# Two Helices Against an Archaeal RNase P Protein: A Study in Side-Chain Swaps

The most distinctive residue of this site is a tryptophan near the target's N-terminus, set beside a strip of greasy helix. The target is Ribonuclease P protein component 4 from Archaea, part of the enzyme that trims the leader from precursor tRNA.

Target sequence: MSKRRKPNWINTIAYERMSILLKQAEEEFLDHPERSDRYVELTRNISTKYNIKLPEYWRGRFCKNCNKFLKPGINLRVRLSNESVISKCLECGEVMKVPYTQEKNKKG

That tryptophan is W9. With I10, I13 and A14 it forms a hydrophobic patch on the target. Further along lie the arginines R17, R35 and R38, the acids E27 and E28, and two tyrosines, Y39 and Y50. The binder is a 73-residue minibinder whose two long helices are joined by an acidic loop.

Starting binder: QKKKLEELRRKLEEFQIQVKEFKEFAEQLKKYIEENDDDDDDLKELIKDIQEIIDMQKELMEEYLKKYEKAQQ

Co-folded model of the target and the binder:
Amino acid sequence: MSKRRKPNWINTIAYERMSILLKQAEEEFLDHPERSDRYVELTRNISTKYNIKLPEYWRGRFCKNCNKFLKPGINLRVRLSNESVISKCLECGEVMKVPYTQEKNKKG
Amino acid sequence: QKKKLEELRRKLEEFQIQVKEFKEFAEQLKKYIEENDDDDDDLKELIKDIQEIIDMQKELMEEYLKKYEKAQQ
Repeated sequence: MSKRRKPNWINTIAYERMSILLKQAEEEFLDHPERSDRYVELTRNISTKYNIKLPEYWRGRFCKNCNKFLKPGINLRVRLSNESVISKCLECGEVMKVPYTQEKNKKG
Repeated sequence: QKKKLEELRRKLEEFQIQVKEFKEFAEQLKKYIEENDDDDDDLKELIKDIQEIIDMQKELMEEYLKKYEKAQQ
């Protein structure tokens, strides 16, 4: 049984569409949390079913435990410790730690 | 007031474009499946997910149309 490779344009378009969904989840977050949750769920379905990585900008922008969109300063708390970025979902308490090495920070 | 109307108009245009783009994506996938006689359930599920997205974006469009009409009054 040979596995056929799918054309790249499917992944490219799907990748772009995930950004649209997550942007909408962010915009619906305060007024329509149920709809926001649905956009996150659809994004997760696309990402996992079709094995497409999330754009790096959106990684960690929703909670894998409760499917809530995460907005810094509202329901996501981000702190820097000595060697980690610590993110906490305030909706369910899920804590995510991402180790980092010292690198040049972007200056605004 | 005028600033609010312009924001709502911009959002409506975004939703119209998004609905069109998702519809085109679904059509491209259907044509690909037909032309290649592709039996891939993952692509059929993707089309299904896209249809749900289209429905959600149409609902948003209807909501923002009501908001826009209200703001004009």

In the starting model, the binder's F25 and L29 covered the greasy patch, its L46 lay against I46 and Y50, and its E52 and E63 paired with R38 and R35. Every structure and every verdict below was computed; no binding was measured. Each step changed two binder residues in the template, the best design so far.

Step 1. The swaps were F25L, in the middle of the binder's first helix, and D40P, in the loop. Tagged with both, the binder was predicted to bind the target less readily, and the template stayed as it was. F25 had spread across the target's W9, I10, I13 and A14, whereas L25 kept only I13. D40 had formed a salt bridge with K6, and P40 made no steady contact. Leucine is smaller than phenylalanine and has no ring, which may explain the thinner cover, but the lost charge pair could have contributed as well.

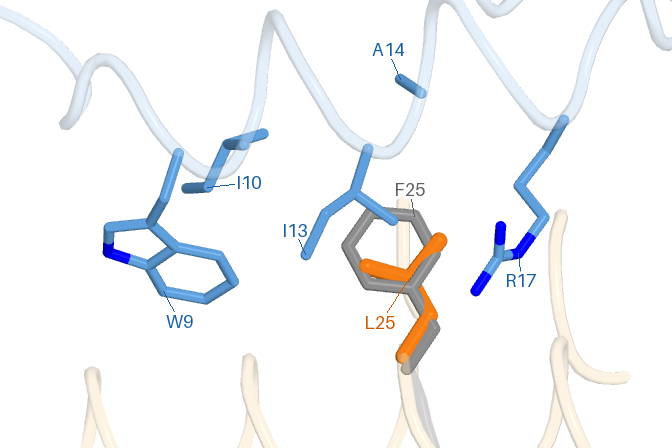
F25L on the binder, with the old side chain in gray, the new one in orange and target residues W9, I10, I13, A14 and R17 in blue. Throughout, dashed lines are the polar contacts of just the one model drawn; the text follows the consensus of the predictions, so the two can differ.

Step 2. F25K came together with E63D, near the end of the binder's second helix. Relative to the template, the pair was predicted to bind much less well, and it was not kept. F25 had filled the greasy patch and E63 had paired with the target's R35. The model of the new complex was too uncertain for its contacts to be read. A plausible reason is that lysine brings a positive charge to a patch that offers mainly hydrophobic surface.

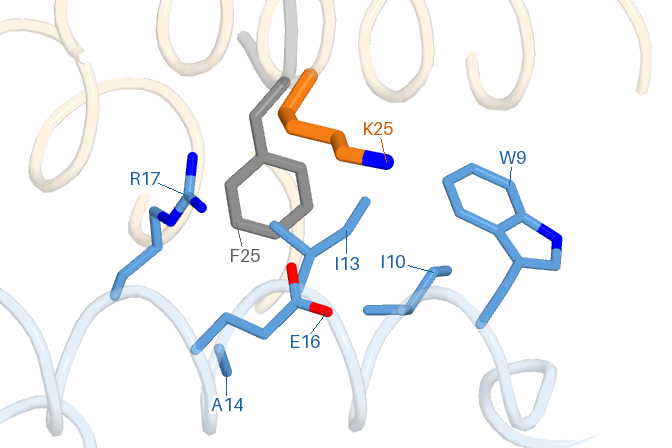
F25K on the binder, shown with target residues W9, I10, I13, A14, E16 and R17.

Step 3. L43F and E52D, both on the binder's second helix, were evaluated for their effect on binding, and the predicted call was unfavorable. The template was retained. F43 still touched the target's K6 and added I10; D52 still paired with R38 and lay against L42. The binder's I53 even gained contact with L42. Nothing in these contacts accounts for the predicted loss.

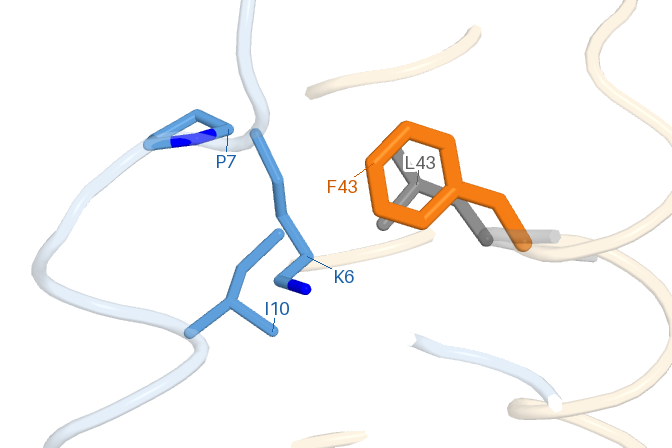
L43F on the binder, shown with target residues K6, P7 and I10.

Step 4. L29K and N36L both fell on the binder's first helix, the second of them near its end. With the two present, the binder's hold on the target was predicted to loosen greatly, so neither was carried forward. L29 had rested on W9 and I10, while N36 had only grazed R4. The new complex could not be placed with confidence. Lysine's charge is poorly suited to the greasy surface L29 had covered, which may be the reason, though N36L was not tested apart.

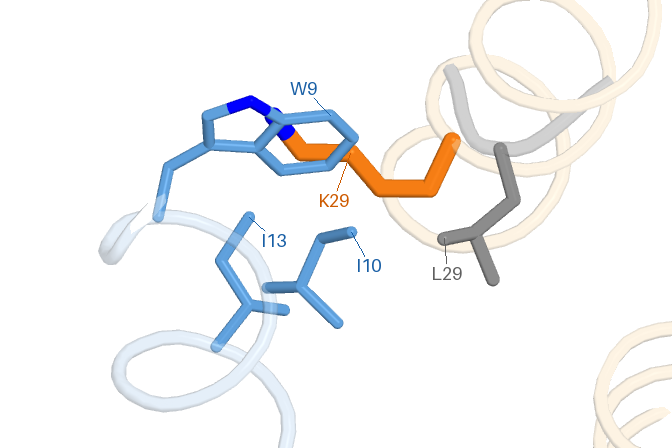
L29K on the binder, with the variant laid onto the earlier design's pose beside target residues W9, I10 and I13.

Step 5. F15P, on the binder's first helix, was joined by Y64F, on the second. Tagged with the pair, the binder was predicted to bind less readily, and the template was unchanged. F15 had lain against the target's Q24, a contact P15 did not keep; Y64's faint touch on E28 also went. The binder's K11 lost its salt bridge with E27, although Q57 gained a hydrogen bond to Q24. Proline fits poorly inside a helix, so a disturbed backbone is a likely contributor.

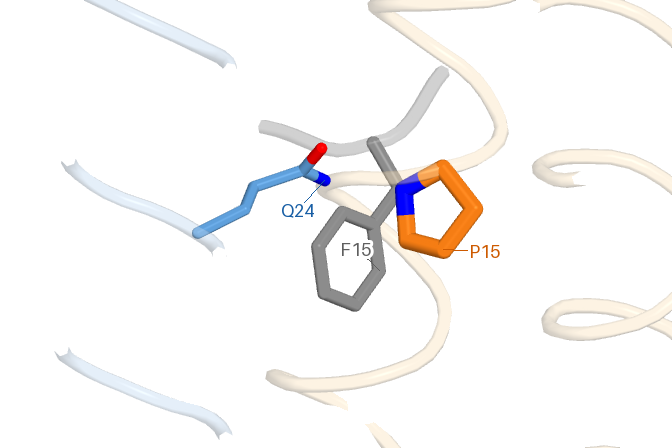
F15P on the binder, shown with target residue Q24.

Step 6. F25I was tried with E63Q. Relative to the template, this pair was predicted to bind far less well, and it was set aside. The positions were those of step 2: F25 on the greasy patch, E63 paired with R35. Again the modelled complex was too uncertain to show what replaced those contacts. Isoleucine is greasy but smaller than phenylalanine and not aromatic, while glutamine lacks the charge for a salt bridge; either change may have mattered.

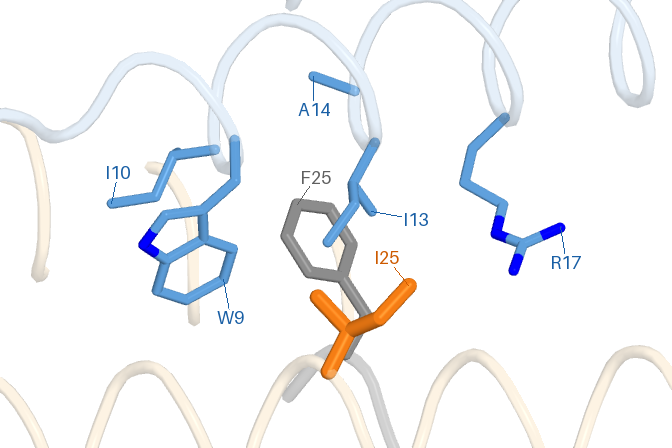
F25I on the binder, shown with target residues W9, I10, I13, A14 and R17.

Step 7. L43I and E52V were evaluated together on the binder's second helix, and the predicted call was neutral. The template was kept. I43 moved its contact from the target's K6 to I10. V52 gave up the salt bridge with R38 but stayed against L42. One greasy residue had replaced another at position 43, and the contact V52 kept with L42 may have helped offset the lost charge pair.

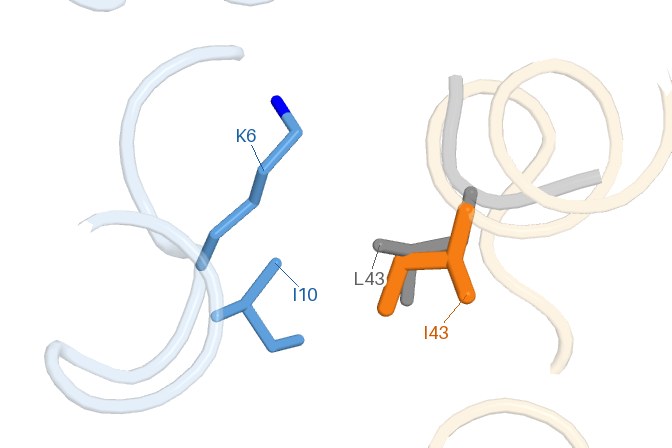
L43I on the binder, shown with target residues K6 and I10.

Step 8. L29I, on the binder's first helix, was paired with M56E, on the second. With both present, the hold on the target was predicted to loosen greatly, and the template stood. I29 kept W9 but lost I10, and F25 lost its own contact with W9. E56 formed salt bridges with R35 and R38 but no longer touched Y39. The new charge pairs evidently did not make up for the rest in the prediction, perhaps because the greasy patch was less well covered.

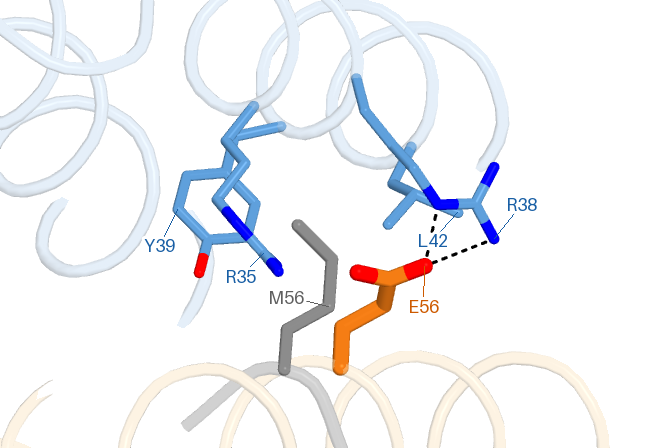
M56E on the binder, shown with target residues R35, R38, Y39 and L42.

Step 9. L60Y and E63D sat close together near the end of the binder's second helix. Tagged with both, the binder was predicted to bind the target more readily, and the pair became part of the new template. L60 had rested on the target's Q24 and R35; Y60 kept R35 and took up Y39 in place of Q24. D63 preserved the salt bridge with R35. The binder's Q18 now reached Q24, with a hydrogen bond as well as packing. Tyrosine's aromatic ring suits a neighbor such as Y39, a likely source of some of the predicted gain.

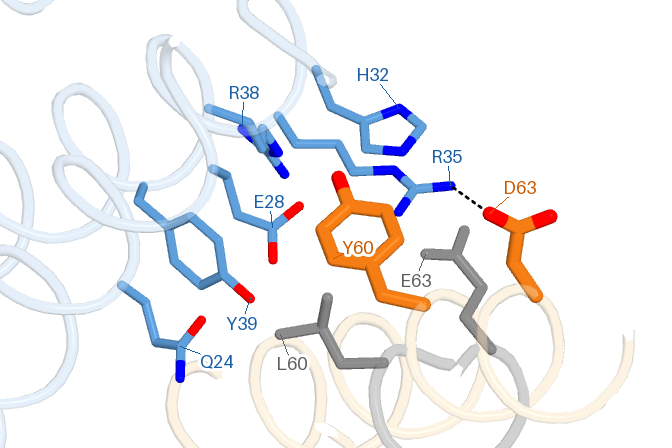
L60Y and E63D on the binder, shown with target residues Q24, E28, H32, R35, R38 and Y39.

Step 10. E14R and F25K, both on the binder's first helix, were made on the new template. Relative to it, the pair was predicted to bind less well, and it was dropped. E14 had sat near the target's E27, like charge facing like, and R14 turned that into a salt bridge. K25, however, kept I13 and lost A14. The improved charge match did not rescue the pair, perhaps because lysine's charge sits badly on the greasy patch.

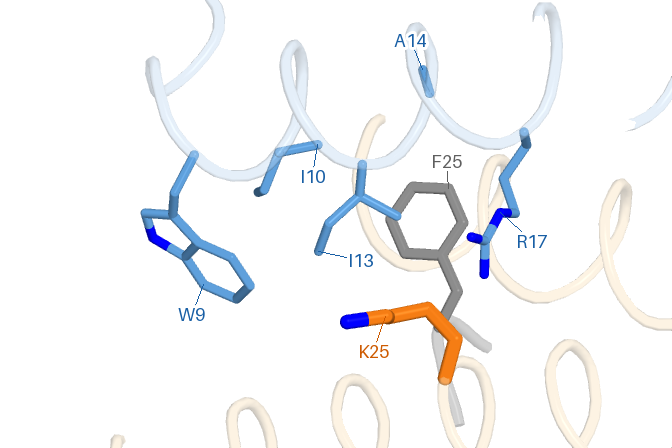
F25K on the binder, shown with target residues W9, I10, I13, A14 and R17.

Step 11. K11Y and F25Y, again on the binder's first helix, were evaluated together, and the predicted call was unfavorable. The template did not change. Y11 lay against E27, which K11 had only grazed. Y25 held I13 and A14, added W9, and formed a hydrogen bond to the backbone of I10. The binder's Q18 lost its contacts with Q24. Since position 25 gained contacts, the local picture does not explain the poorer prediction.

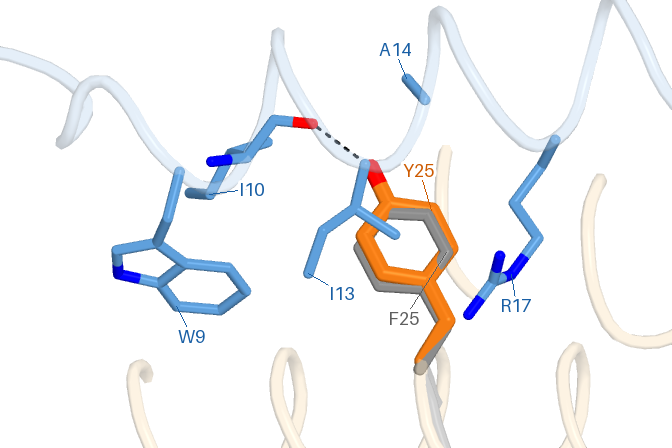
F25Y on the binder, shown with target residues W9, I10, I13, A14 and R17.

Step 12. L46M and M56T were both on the binder's second helix. With the two present, the hold on the target was predicted to tighten, and both were carried into the template. M46 stayed against Y50, kept its backbone hydrogen bond there, and added I10. T56 kept L42 but gave up R38 and Y39. Methionine's long, greasy side chain suits I10, which may have helped; the share owed to M56T cannot be separated.

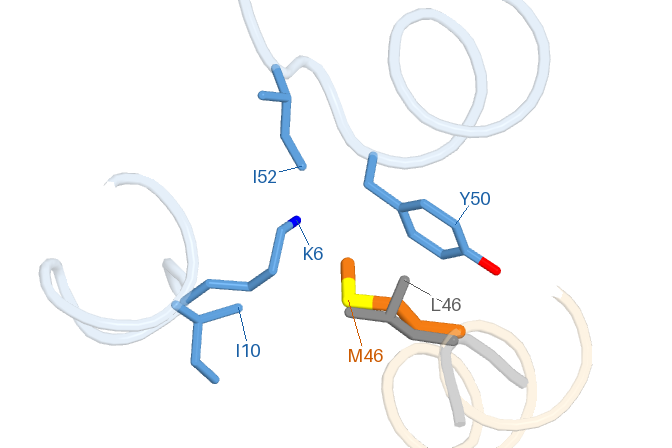
L46M on the binder, shown with target residues K6, I10, Y50 and I52.

Step 13. F15M, on the binder's first helix, was combined with D38N, in the loop. Tagged with both, the binder was predicted to bind as before, and the template was left alone. F15 had only grazed Q24, E28 and Y39, and M15 grazed Y39 alone. N38 lost the salt bridge D38 had made with R4, while the binder's K11 gained one with E27. That exchange of charge pairs may have kept the balance.

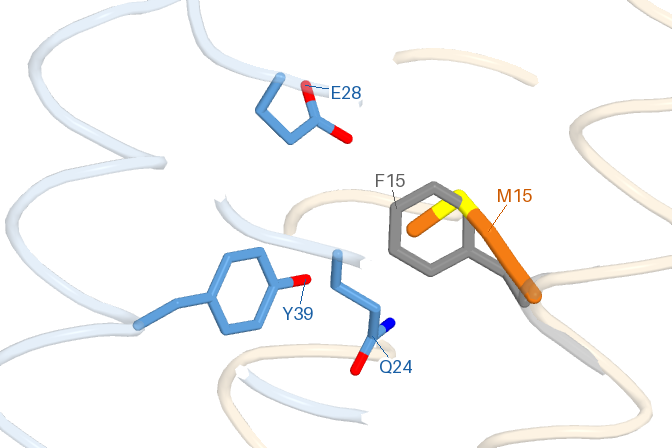
F15M on the binder, shown with target residues Q24, E28 and Y39.

Step 14. F25L returned, this time with E52Y on the second helix. Relative to the template, the pair was predicted to bind much less well, and it was discarded. L25 kept I13 but lost I10 and A14. Y52 made no steady contact, so both the salt bridge with R38 and the packing against L42 were gone. The likely reason is the combined loss of greasy cover and charge pairing.

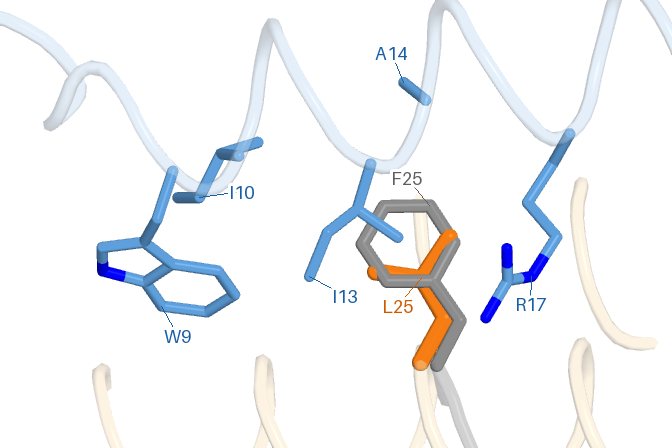
F25L on the binder, shown with target residues W9, I10, I13, A14 and R17.

Step 15. I53E and Q57F, one helical turn apart on the binder's second helix, were evaluated together, and the predicted call was neutral. The template remained. E53 kept L21 and L42 and gained a salt bridge with R17. F57 kept Y39 and added L21, but lost the hydrogen bond Q57 had made to Q24. Gains and losses seem roughly to have cancelled.

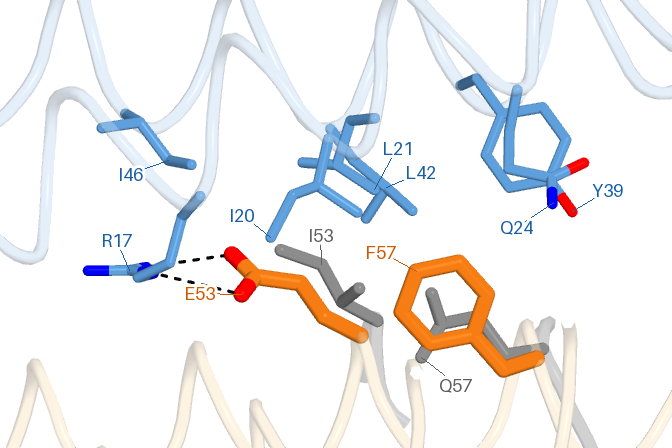
I53E and Q57F on the binder, shown with target residues R17, I20, L21, Q24, Y39, L42 and I46.

Step 16. M46R and D63K were placed toward opposite ends of the binder's second helix. With both present, the hold on the target was predicted to stay about the same, and the template was kept. R46 retained I10, Y50 and the backbone hydrogen bond, and added a hydrogen bond to N11. K63 lost the salt bridge with R35 and left two positive charges close together. The new bond at position 46 may have offset that repulsion.

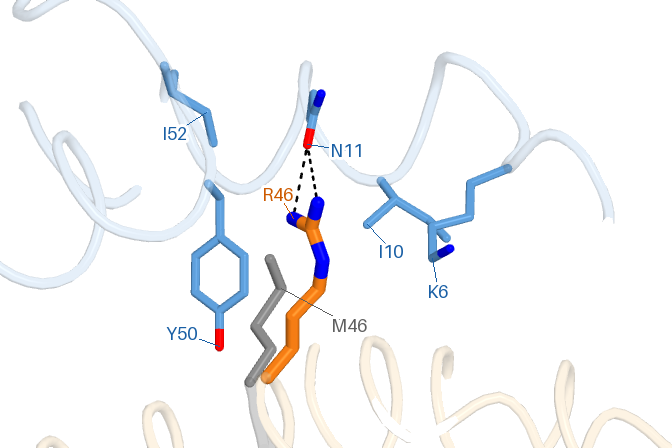
M46R on the binder, shown with target residues K6, I10, N11, Y50 and I52.

Step 17. D42N, at the start of the binder's second helix, was paired with D63E, near its end. Tagged with both, the binder was predicted to bind less readily, and neither swap was adopted. N42 grazed Y50 just as D42 had. E63 kept the salt bridge with R35 but not the packing against it, and the binder's K67 lost its hydrogen bond to H32. These small losses may explain the result only in part.

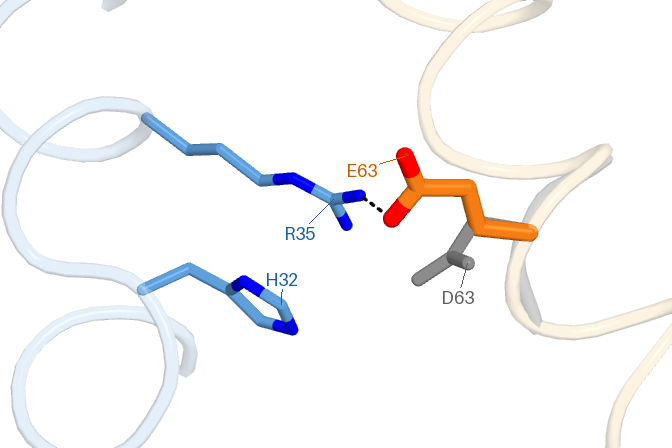
D63E on the binder, shown with target residues H32 and R35.

The best design overall was the template set at step 12, which carries L46M, M56T, L60Y and E63D and is predicted to bind better than the starting binder.

Final binder: QKKKLEELRRKLEEFQIQVKEFKEFAEQLKKYIEENDDDDDDLKEMIKDIQEIIDTQKEYMEDYLKKYEKAQQ

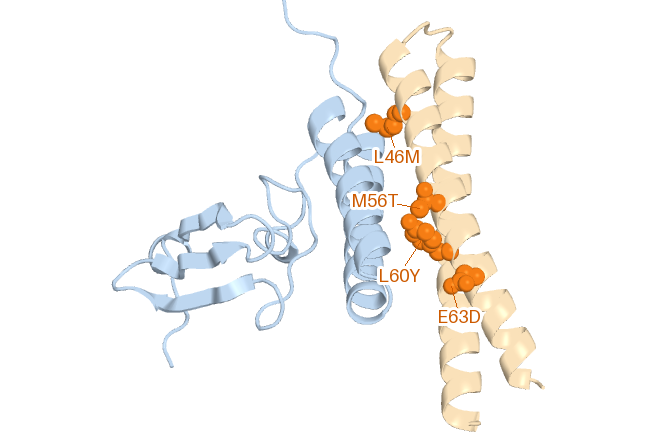
The whole final complex, with the target in pale blue, the binder in pale orange and the side chains that differ from the start as orange spheres.

What this target wants, as far as the predictions show, is first a greasy cover for W9, I10, I13 and A14. They favor phenylalanine at binder position 25: designs with leucine, isoleucine, lysine or tyrosine there were all predicted to be weaker, though always beside a second swap. They also favor leucine at 29, where lysine and isoleucine each accompanied a large predicted loss. Position 43 accepted isoleucine in place of leucine, while phenylalanine came with a poorer prediction.

On the second helix, the predictions favor a long side chain at 46 that reaches I10 and Y50; methionine arrived with a predicted gain, and arginine held level. Tyrosine at 60, near R35 and Y39, came with the other gain, alongside aspartate at 63. An acid at 63 can pair with R35, but that pairing looks helpful rather than essential, since lysine there was tolerated beside M46R. At 52, contact with L42 may matter more than the salt bridge with R38: valine held level without the bridge, yet aspartate kept both contacts and still fell short.

The things to avoid, on these predictions, are a charged side chain at 25 or 29, smaller stand-ins for F25, and proline within the first helix at 15, where methionine was tolerated. New salt bridges at the rim, as with E14R and M56E, did not rescue designs that had also changed the greasy core. Because swaps came in pairs, each of these lessons is a lead to test, not a settled rule.